Q: The target is large ribosomal subunit protein bL28: MSRKCEFCGKEPHVGNNVSHANNKTKRLWYPNLQTVRHMDKSGAVRRVKACTRCIRTGLVVKPA

The starting binder is a nanobody: QVQLQESGGGLVQAGGSLRLSCAASGRTSNIFMYGWYRQAPGKERELVATIASYGPTNYADSVRGRFTIARDNAKNTVYLQMNSLNPEDTAVYYCNAVSYDRHSGRDYDYWGQGTQVTVSS

Computed backbone of the complex, before any changes:
């Protein structure tokens, strides 16, 4: 399952510290993604994952 | 780390058109959103249009149907096509780029210096 913003592609950073000798320092960076209802141009409503920036800038159209 | 240079502003008569350009340079690979904002004298800066990496766009109600934001990824350039201009569109227009830093998890905003658009009646 993709943990990406469906509008801009922002995703968690996984495996960032794999090149270090000790994997216990692995760190996950989660974008501020939220699952929200989005109404597309046809009027269909579906749940989408979107970063807070895309929500605040109006790329997510909330159903009425 | 990102420099933005606007161009294409100027004086135009009402009903006319202009195309603004914004060339991005520097560390552009993490930019996930471009936007155009404008600020008229005595007013707050307002969002005009945005475009996200996967292509979706949004527009302020006051410009919807008249303005079009577009991106040329090969040139790291974003455009604002402005049609059917009226005097209320007079403002300084600013290009905005937003990057995501994977190490800090933070968004960073970059702004151009602005380009003046003046629409005469």
């Amino acid at each position: 399952m993709s943990r990406k913003c469906e509008f801009c592609g922002k995703e968690p950073h996984v495996g960032n510290n794999v090149s270090h000798a000790n994997n216990k320092t692995k760190r996950l960076w989660y974008p501020n993604l939220q699952t929200v209802r989005h109404m597309d141009k046809s009027g269909a409503v579906r749940r989408v994952k979107a970063c807070t920036r895309c929500i605040r800038t109006g790329l997510v159209v909330k159903p009425a | 780390q990102v420099q933005l240079q606007e161009s294409g502003g100027g004086l135009v008569q009402a009903g006319g058109s202009l195309r603004l350009s914004c060339a991005a340079s520097g560390r552009t690979s993490n930019i996930f959103m471009y936007g155009w904002y404008r600020q008229a004298p005595g007013k707050e800066r307002e969002l005009v249009a945005t475009i996200a990496s996967y292509g979706p766009t949004n527009y302020a109600d006051s410009v919807r149907g008249r303005f079009t934001i577009a991106r040329d990824n090969a040139k790291n350039t974003v455009y604002l096509q402005m049609n059917s201009l009226n005097p209320e569109d007079t403002a300084v227009y600013y290009c905005n780029a937003v990057s995501y830093d994977r190490h800090s998890g933070r968004d960073y905003d970059y702004w151009g210096q602005g380009t003046q658009v003046t629409v005469s009646s």

How does it sit on the target?

A: All structures and effects here are predictions, with no binding measurements behind them. Numbering runs sequentially along each chain, not by an antibody scheme.

The binder's CDR1 uses F32 and M33 to cover target C8, K10, R53, C54 and T57. CDR2 lies along the target's E6 to G9 loop and reaches T57 to L59. CDR3 forms salt bridges with target K10, E11 and R53.

Q: The first round combines T50Q, S104G and D107E. In the binder, CDR2's T50 packs on target T57, while in CDR3 S104 has no steady contact and D107 forms salt bridges with target K10 and R53. Is predicted binding lower or higher afterwards?

A: Lower, so the starting design remains the parent sequence. The variant has no reliable pose. Longer side chains at 50 or 107 may fit poorly, but no single mutation can be blamed.

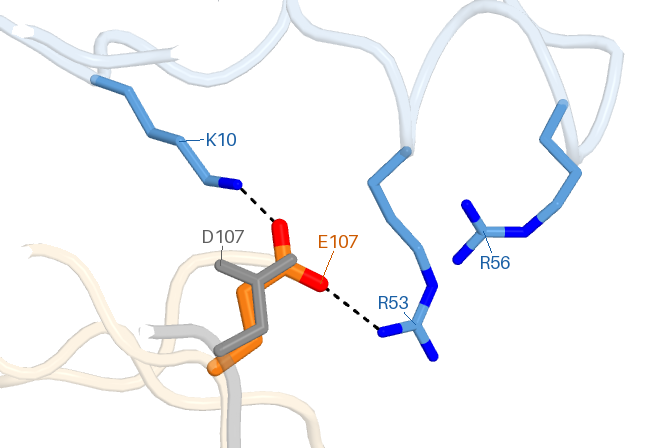
D107E near target K10, R53 and R56, with the old side chain gray, the new one orange and target residues blue. The close-ups each come from a single predicted structure, whose polar contacts are dashed; the text counts only contacts that most of the models share.

Q: Binder N58, in CDR2, hydrogen-bonds to the backbone of target T57 and packs on G58 and L59. How would you characterise the predicted effect of N58R?

A: Neutral, and it is not kept. Arginine makes the same contacts, though binder Y100 loses target P31. This edge seems to have room for a longer polar side chain.

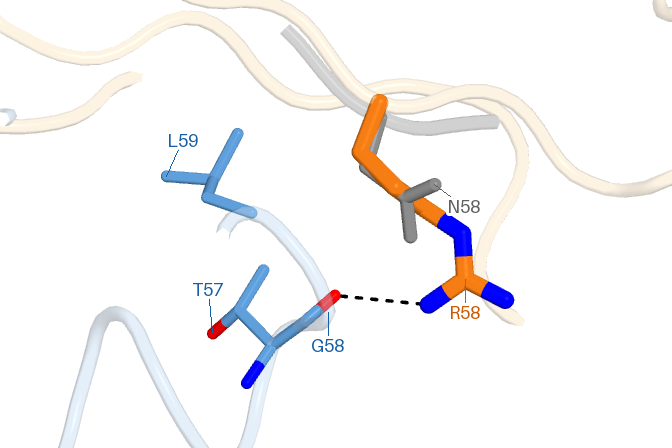
N58R beside target T57, G58 and L59.

Q: D107L replaces the aspartate paired with target K10 and R53. Would you expect a stronger or weaker binder?

A: Much weaker in the prediction, with no dependable pose. Leucine branches like aspartate but has no charge, so it probably leaves those basic residues without their partner.

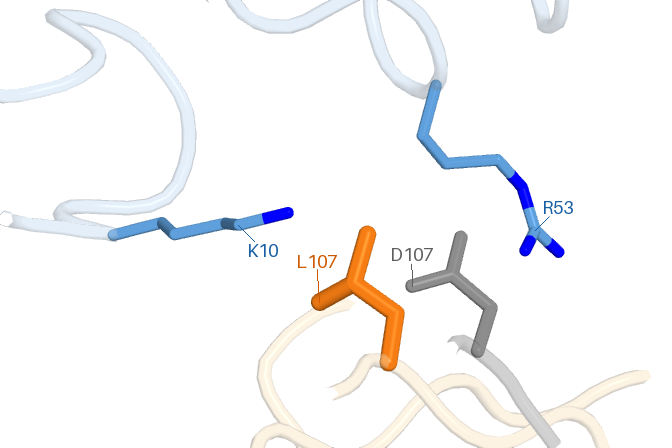
D107L with target K10 and R53.

Q: Binder H103, in CDR3, only grazes target W29. Is H103M predicted to outperform the parent sequence?

A: No, they perform alike, and histidine stays. Methionine brushes target H13 instead, apparently exchanging one marginal contact for another.

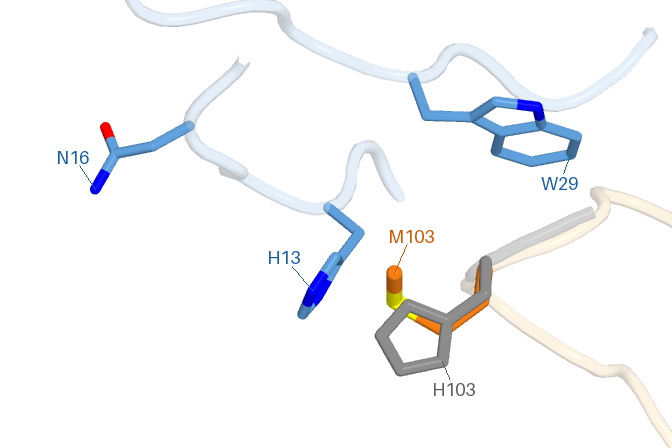
H103M near target H13, N16 and W29.

Q: Binder M33 rests against R53, C54 and T57 of the target's helix. Can M33A be regarded as beneficial for predicted engagement?

A: No, it is strongly detrimental, and no credible pose emerges. Alanine is probably too short to fill the space against the helix.

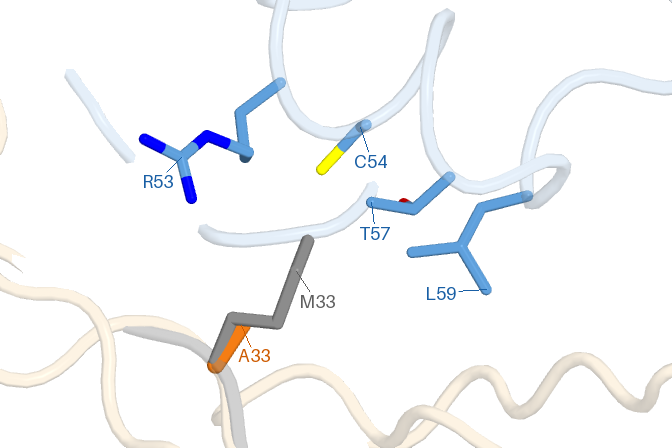
M33A, laid onto the earlier design's pose, with target R53, C54, T57 and L59.

Q: Next come N58L, V98Y and Y100L. Binder N58 meets target T57 to L59; in CDR3, V98 packs on target R53, and Y100 on K10 and P31. Does modelled binding rise or fall?

A: It falls sharply, and the pose is uncertain. Tyrosine at 98 might crowd target R53, and leucine at 58 cannot make a side-chain hydrogen bond, but these effects cannot be separated.

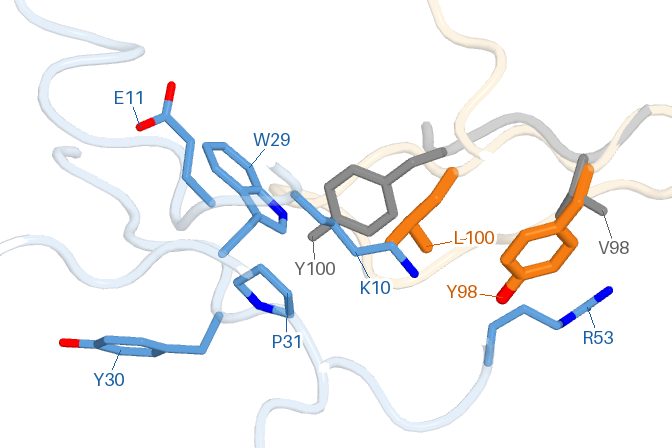
Y100L and V98Y, laid onto the earlier design's pose, near target K10, W29, P31 and R53.

Q: Binder S53, in CDR2, hydrogen-bonds to the backbone of target C8. What is the predicted effect of S53N?

A: Binding is essentially unaltered, and serine stays. Asparagine packs on C8 without the hydrogen bond, which suggests that the bond is dispensable or that packing compensates.

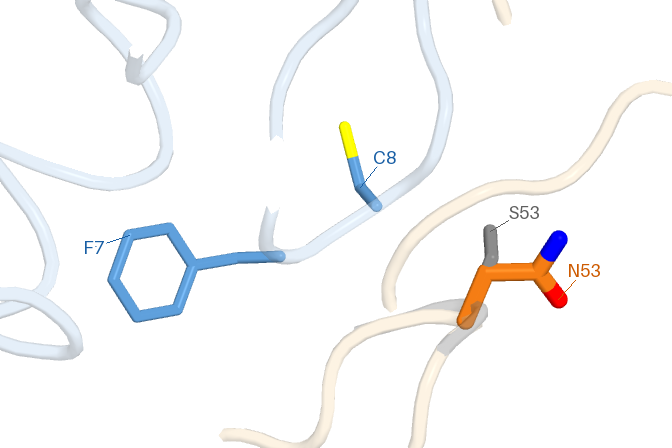
S53N beside target F7 and C8.

Q: Take P56L, H103R and D107L together. Binder P56, in CDR2, packs on target F7, H103 skims W29, and D107 pairs with K10 and R53. Is the modelled binder stronger or weaker?

A: Far weaker, with no trustworthy pose. D107L does similar damage alone and could account for this, so we learn little about the other mutations.

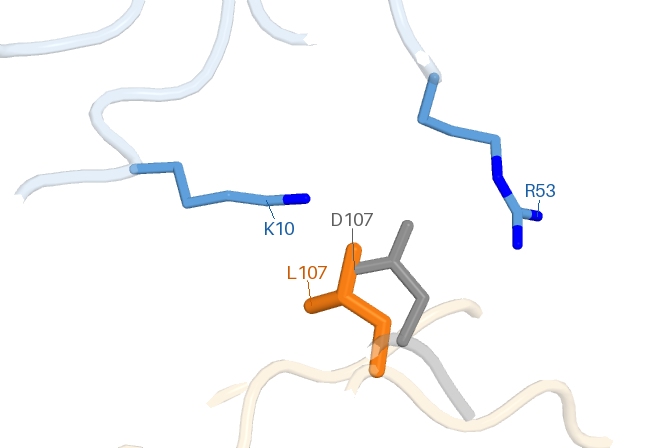
D107L, laid onto the earlier design's pose, with target K10 and R53.

Q: D107Q puts an amide in place of the acid facing target K10 and R53. Does it beat the parent sequence in predicted binding?

A: No, it underperforms badly and finds no convincing pose. Glutamine can hydrogen-bond but is neutral and longer. Together with the leucine result, this suggests that the site needs negative charge, perhaps at aspartate's reach.

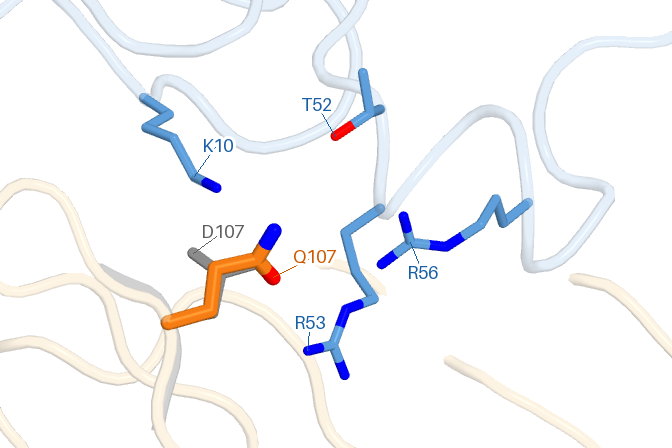
D107Q near target K10, T52, R53 and R56.

Q: Now consider T50K, R102N and H103D. Binder T50 touches target T57; R102, in CDR3, forms a salt bridge with E11 and packs on H13; H103 grazes W29. Is the set expected to benefit engagement?

A: No, it is predicted to be detrimental, and the pose is unreliable. Lysine at 50 may be too long, or losing the E11 pairing may matter; this round cannot tell.

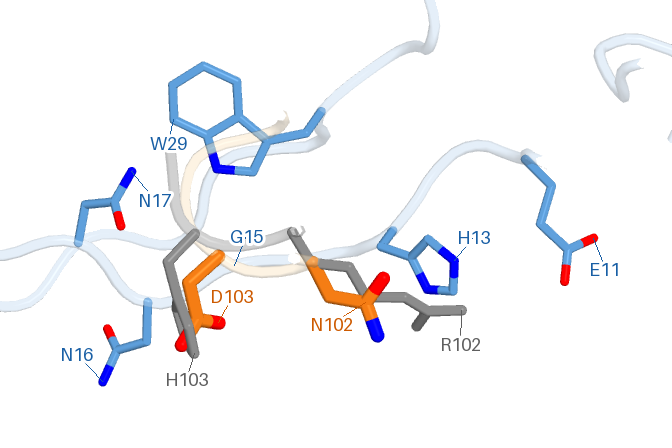
R102N and H103D near target E11, H13, N16 and W29.

Q: With H103D alone, replacing that light touch on target W29, is computed binding lower or higher?

A: Higher, and this becomes the parent sequence. D103 has no steady contact, while binder Y100 gains target H13 and loses P31. The contacts do not clearly explain the gain, though extra negative charge may suit so basic a target. The previous round's loss probably involves T50K or R102N.

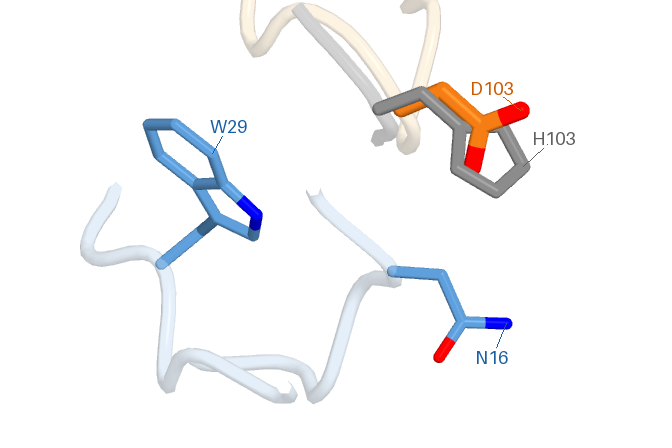
H103D with target N16 and W29.

Q: Binder G55, in CDR2, makes only glancing contact with target F7. How would you describe the modelled effect of G55L?

A: Very unfavourable, with no reliable pose, so glycine stays. The loop may need glycine's backbone freedom, or may lack room for leucine.

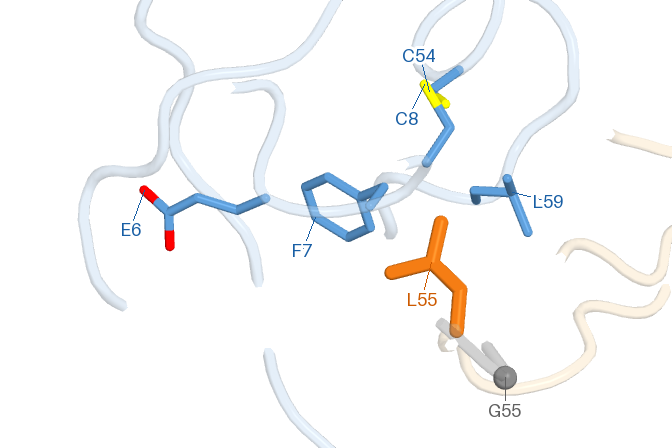
G55L near target E6, F7, C8, C54 and L59.

Q: The next round brings A52T, N58K and R102Y. Binder A52, in CDR2, packs on target F7 and C8, and N58 meets T57 to L59. In this parent sequence, R102 packs on target H13 and makes a backbone hydrogen bond with it. Would you predict a stronger or weaker binder?

A: Stronger, and all three are carried forward. T52 keeps the packing and adds a hydrogen bond to the F7 backbone. K58 packs on target G58 and L59, and Y102 on H13, both without the former hydrogen bonds. Binder Y54 loses its backbone bond to F7, and Y100 leaves H13. Threonine's hydroxyl plausibly suits the loop's exposed backbone, but the credit belongs to the set.

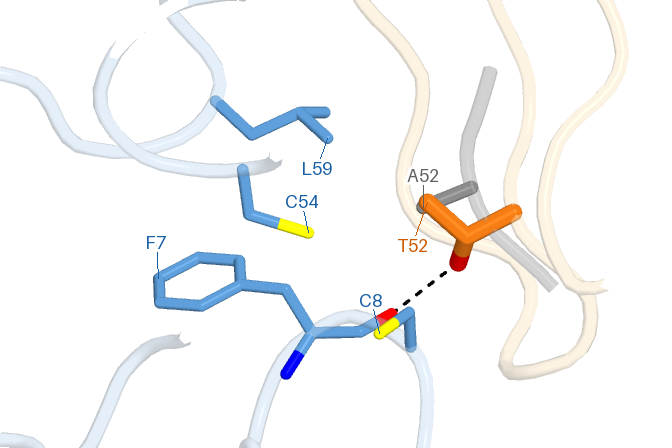
A52T with target F7, C8, C54 and L59.

Q: What about S53A, Y102L and S104K? Binder S53 bonds to the target's C8 backbone, Y102 lies on H13, and S104 now brushes W29. Is this variant predicted to outperform the parent sequence?

A: No, it underperforms and is dropped. A53 scarcely reaches C8, and K104 has no steady contact. L102 still packs on H13 and makes a backbone hydrogen bond with W29, while binder Y54 gains packing on target E6. A looser hold on C8 or the missing ring at 102 could be responsible.

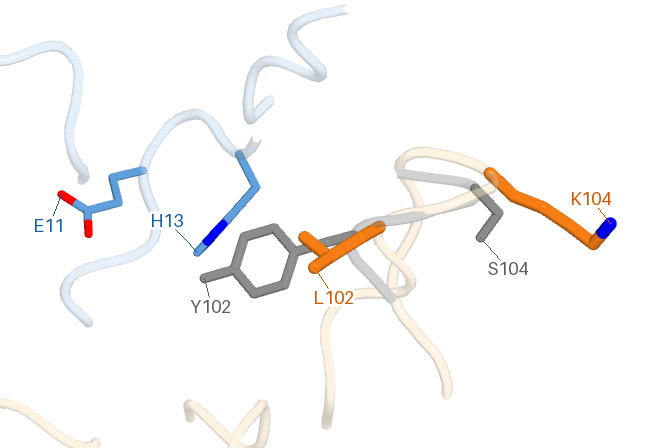
Y102L and S104K with target E11 and H13.

Q: Can S104K alone, replacing the serine that brushes target W29, be considered helpful to modelled engagement?

A: No, it is inconsequential and is not kept. Lysine finds no steady partner, although binder Y100 now packs on W29. That points to S53A, Y102L or a combined effect for the preceding loss.

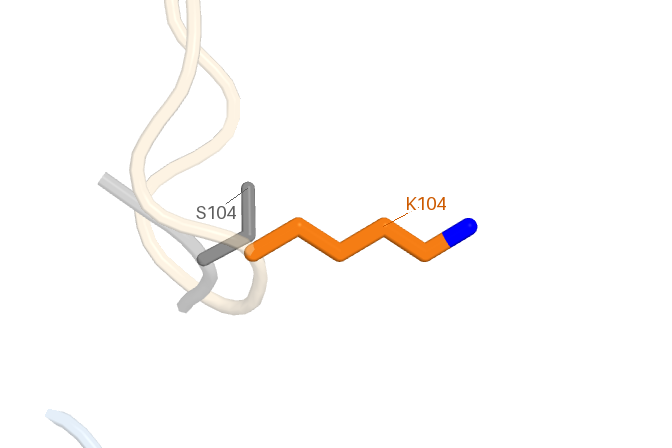
S104K, with no target residue close enough to be drawn.

Q: Binder Y100 currently packs on target K10 and P31. Is predicted binding lower or higher after Y100I?

A: Higher, making this the parent sequence. I100 packs on target W29 instead, binder Y102 also gains W29, and Y54 gains packing on E6. The compact hydrophobic side chain may let CDR3 settle around the tryptophan.

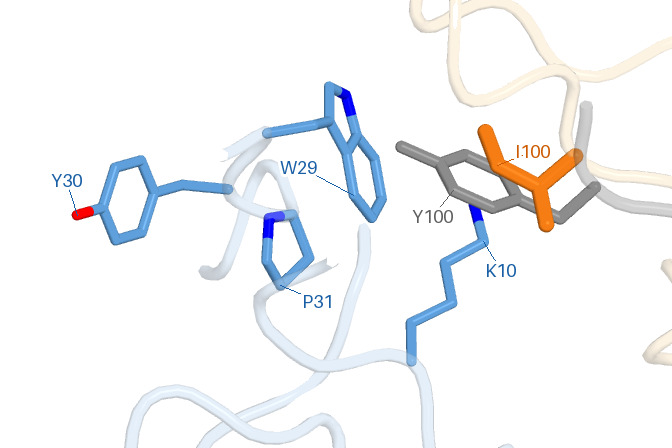
Y100I near target K10, W29, Y30 and P31.

Q: Consider D103L, G105L and D109Q, all in CDR3. Binder D103 now hydrogen-bonds to the backbone of target N16, G105 grazes W29, and D109 forms a salt bridge with R53. How would you characterise their predicted effect?

A: Strongly unfavourable, with no dependable pose, so none is kept. Removing acids beside a basic target and enlarging a loop glycine could each hurt, but their shares are unknown.

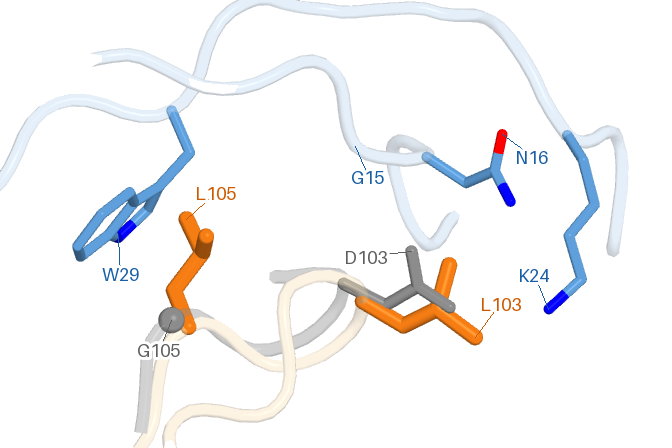
D103L and G105L, laid onto the earlier design's pose, near target G15, N16, K24 and W29.

Q: Which design comes out best overall?

A: The one carrying A52T, N58K, Y100I, R102Y and H103D. Its predicted binding is far better than the starting design's, with moderate confidence in the modelled interface.

Its sequence is: QVQLQESGGGLVQAGGSLRLSCAASGRTSNIFMYGWYRQAPGKERELVATITSYGPTKYADSVRGRFTIARDNAKNTVYLQMNSLNPEDTAVYYCNAVSIDYDSGRDYDYWGQGTQVTVSS

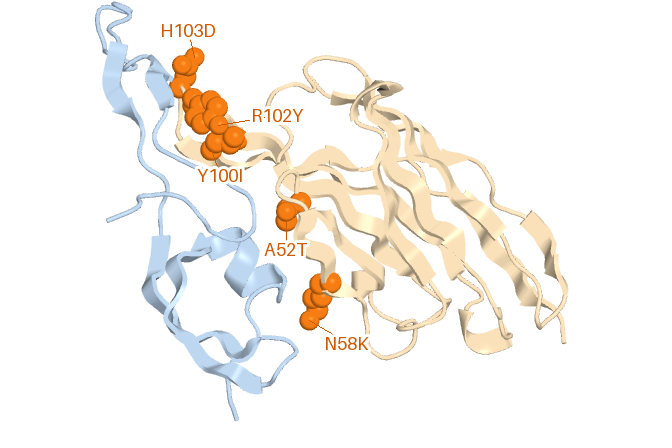
The final complex, with the target pale blue, the binder pale orange and the side chains that differ from the start as orange spheres.

Q: What does this target want from a binder?

A: The predictions favor acids facing target K10 and R53, most clearly binder D107, with D109 also pairing with R53. They favor a long hydrophobic side chain at binder 33 against the helix, with F32 alongside.

Along the target's E6 to G9 loop, the favored binder has small hydroxyl-bearing residues at 52 and 53, aromatic Y54 and glycine at 55. Around target H13, N16 and W29, it has compact hydrophobic I100, aromatic Y102 and acidic D103. The gains from I100 and D103 are isolated, whereas T52, K58 and Y102 are supported only as a group. Binder positions 58 and 104 appear to tolerate long basic side chains.

The predictions argue against neutralising binder D107, trimming M33 to alanine or putting leucine at G55. Larger residues at binder 50 and 98 are also suspect, though they appear only in combinations.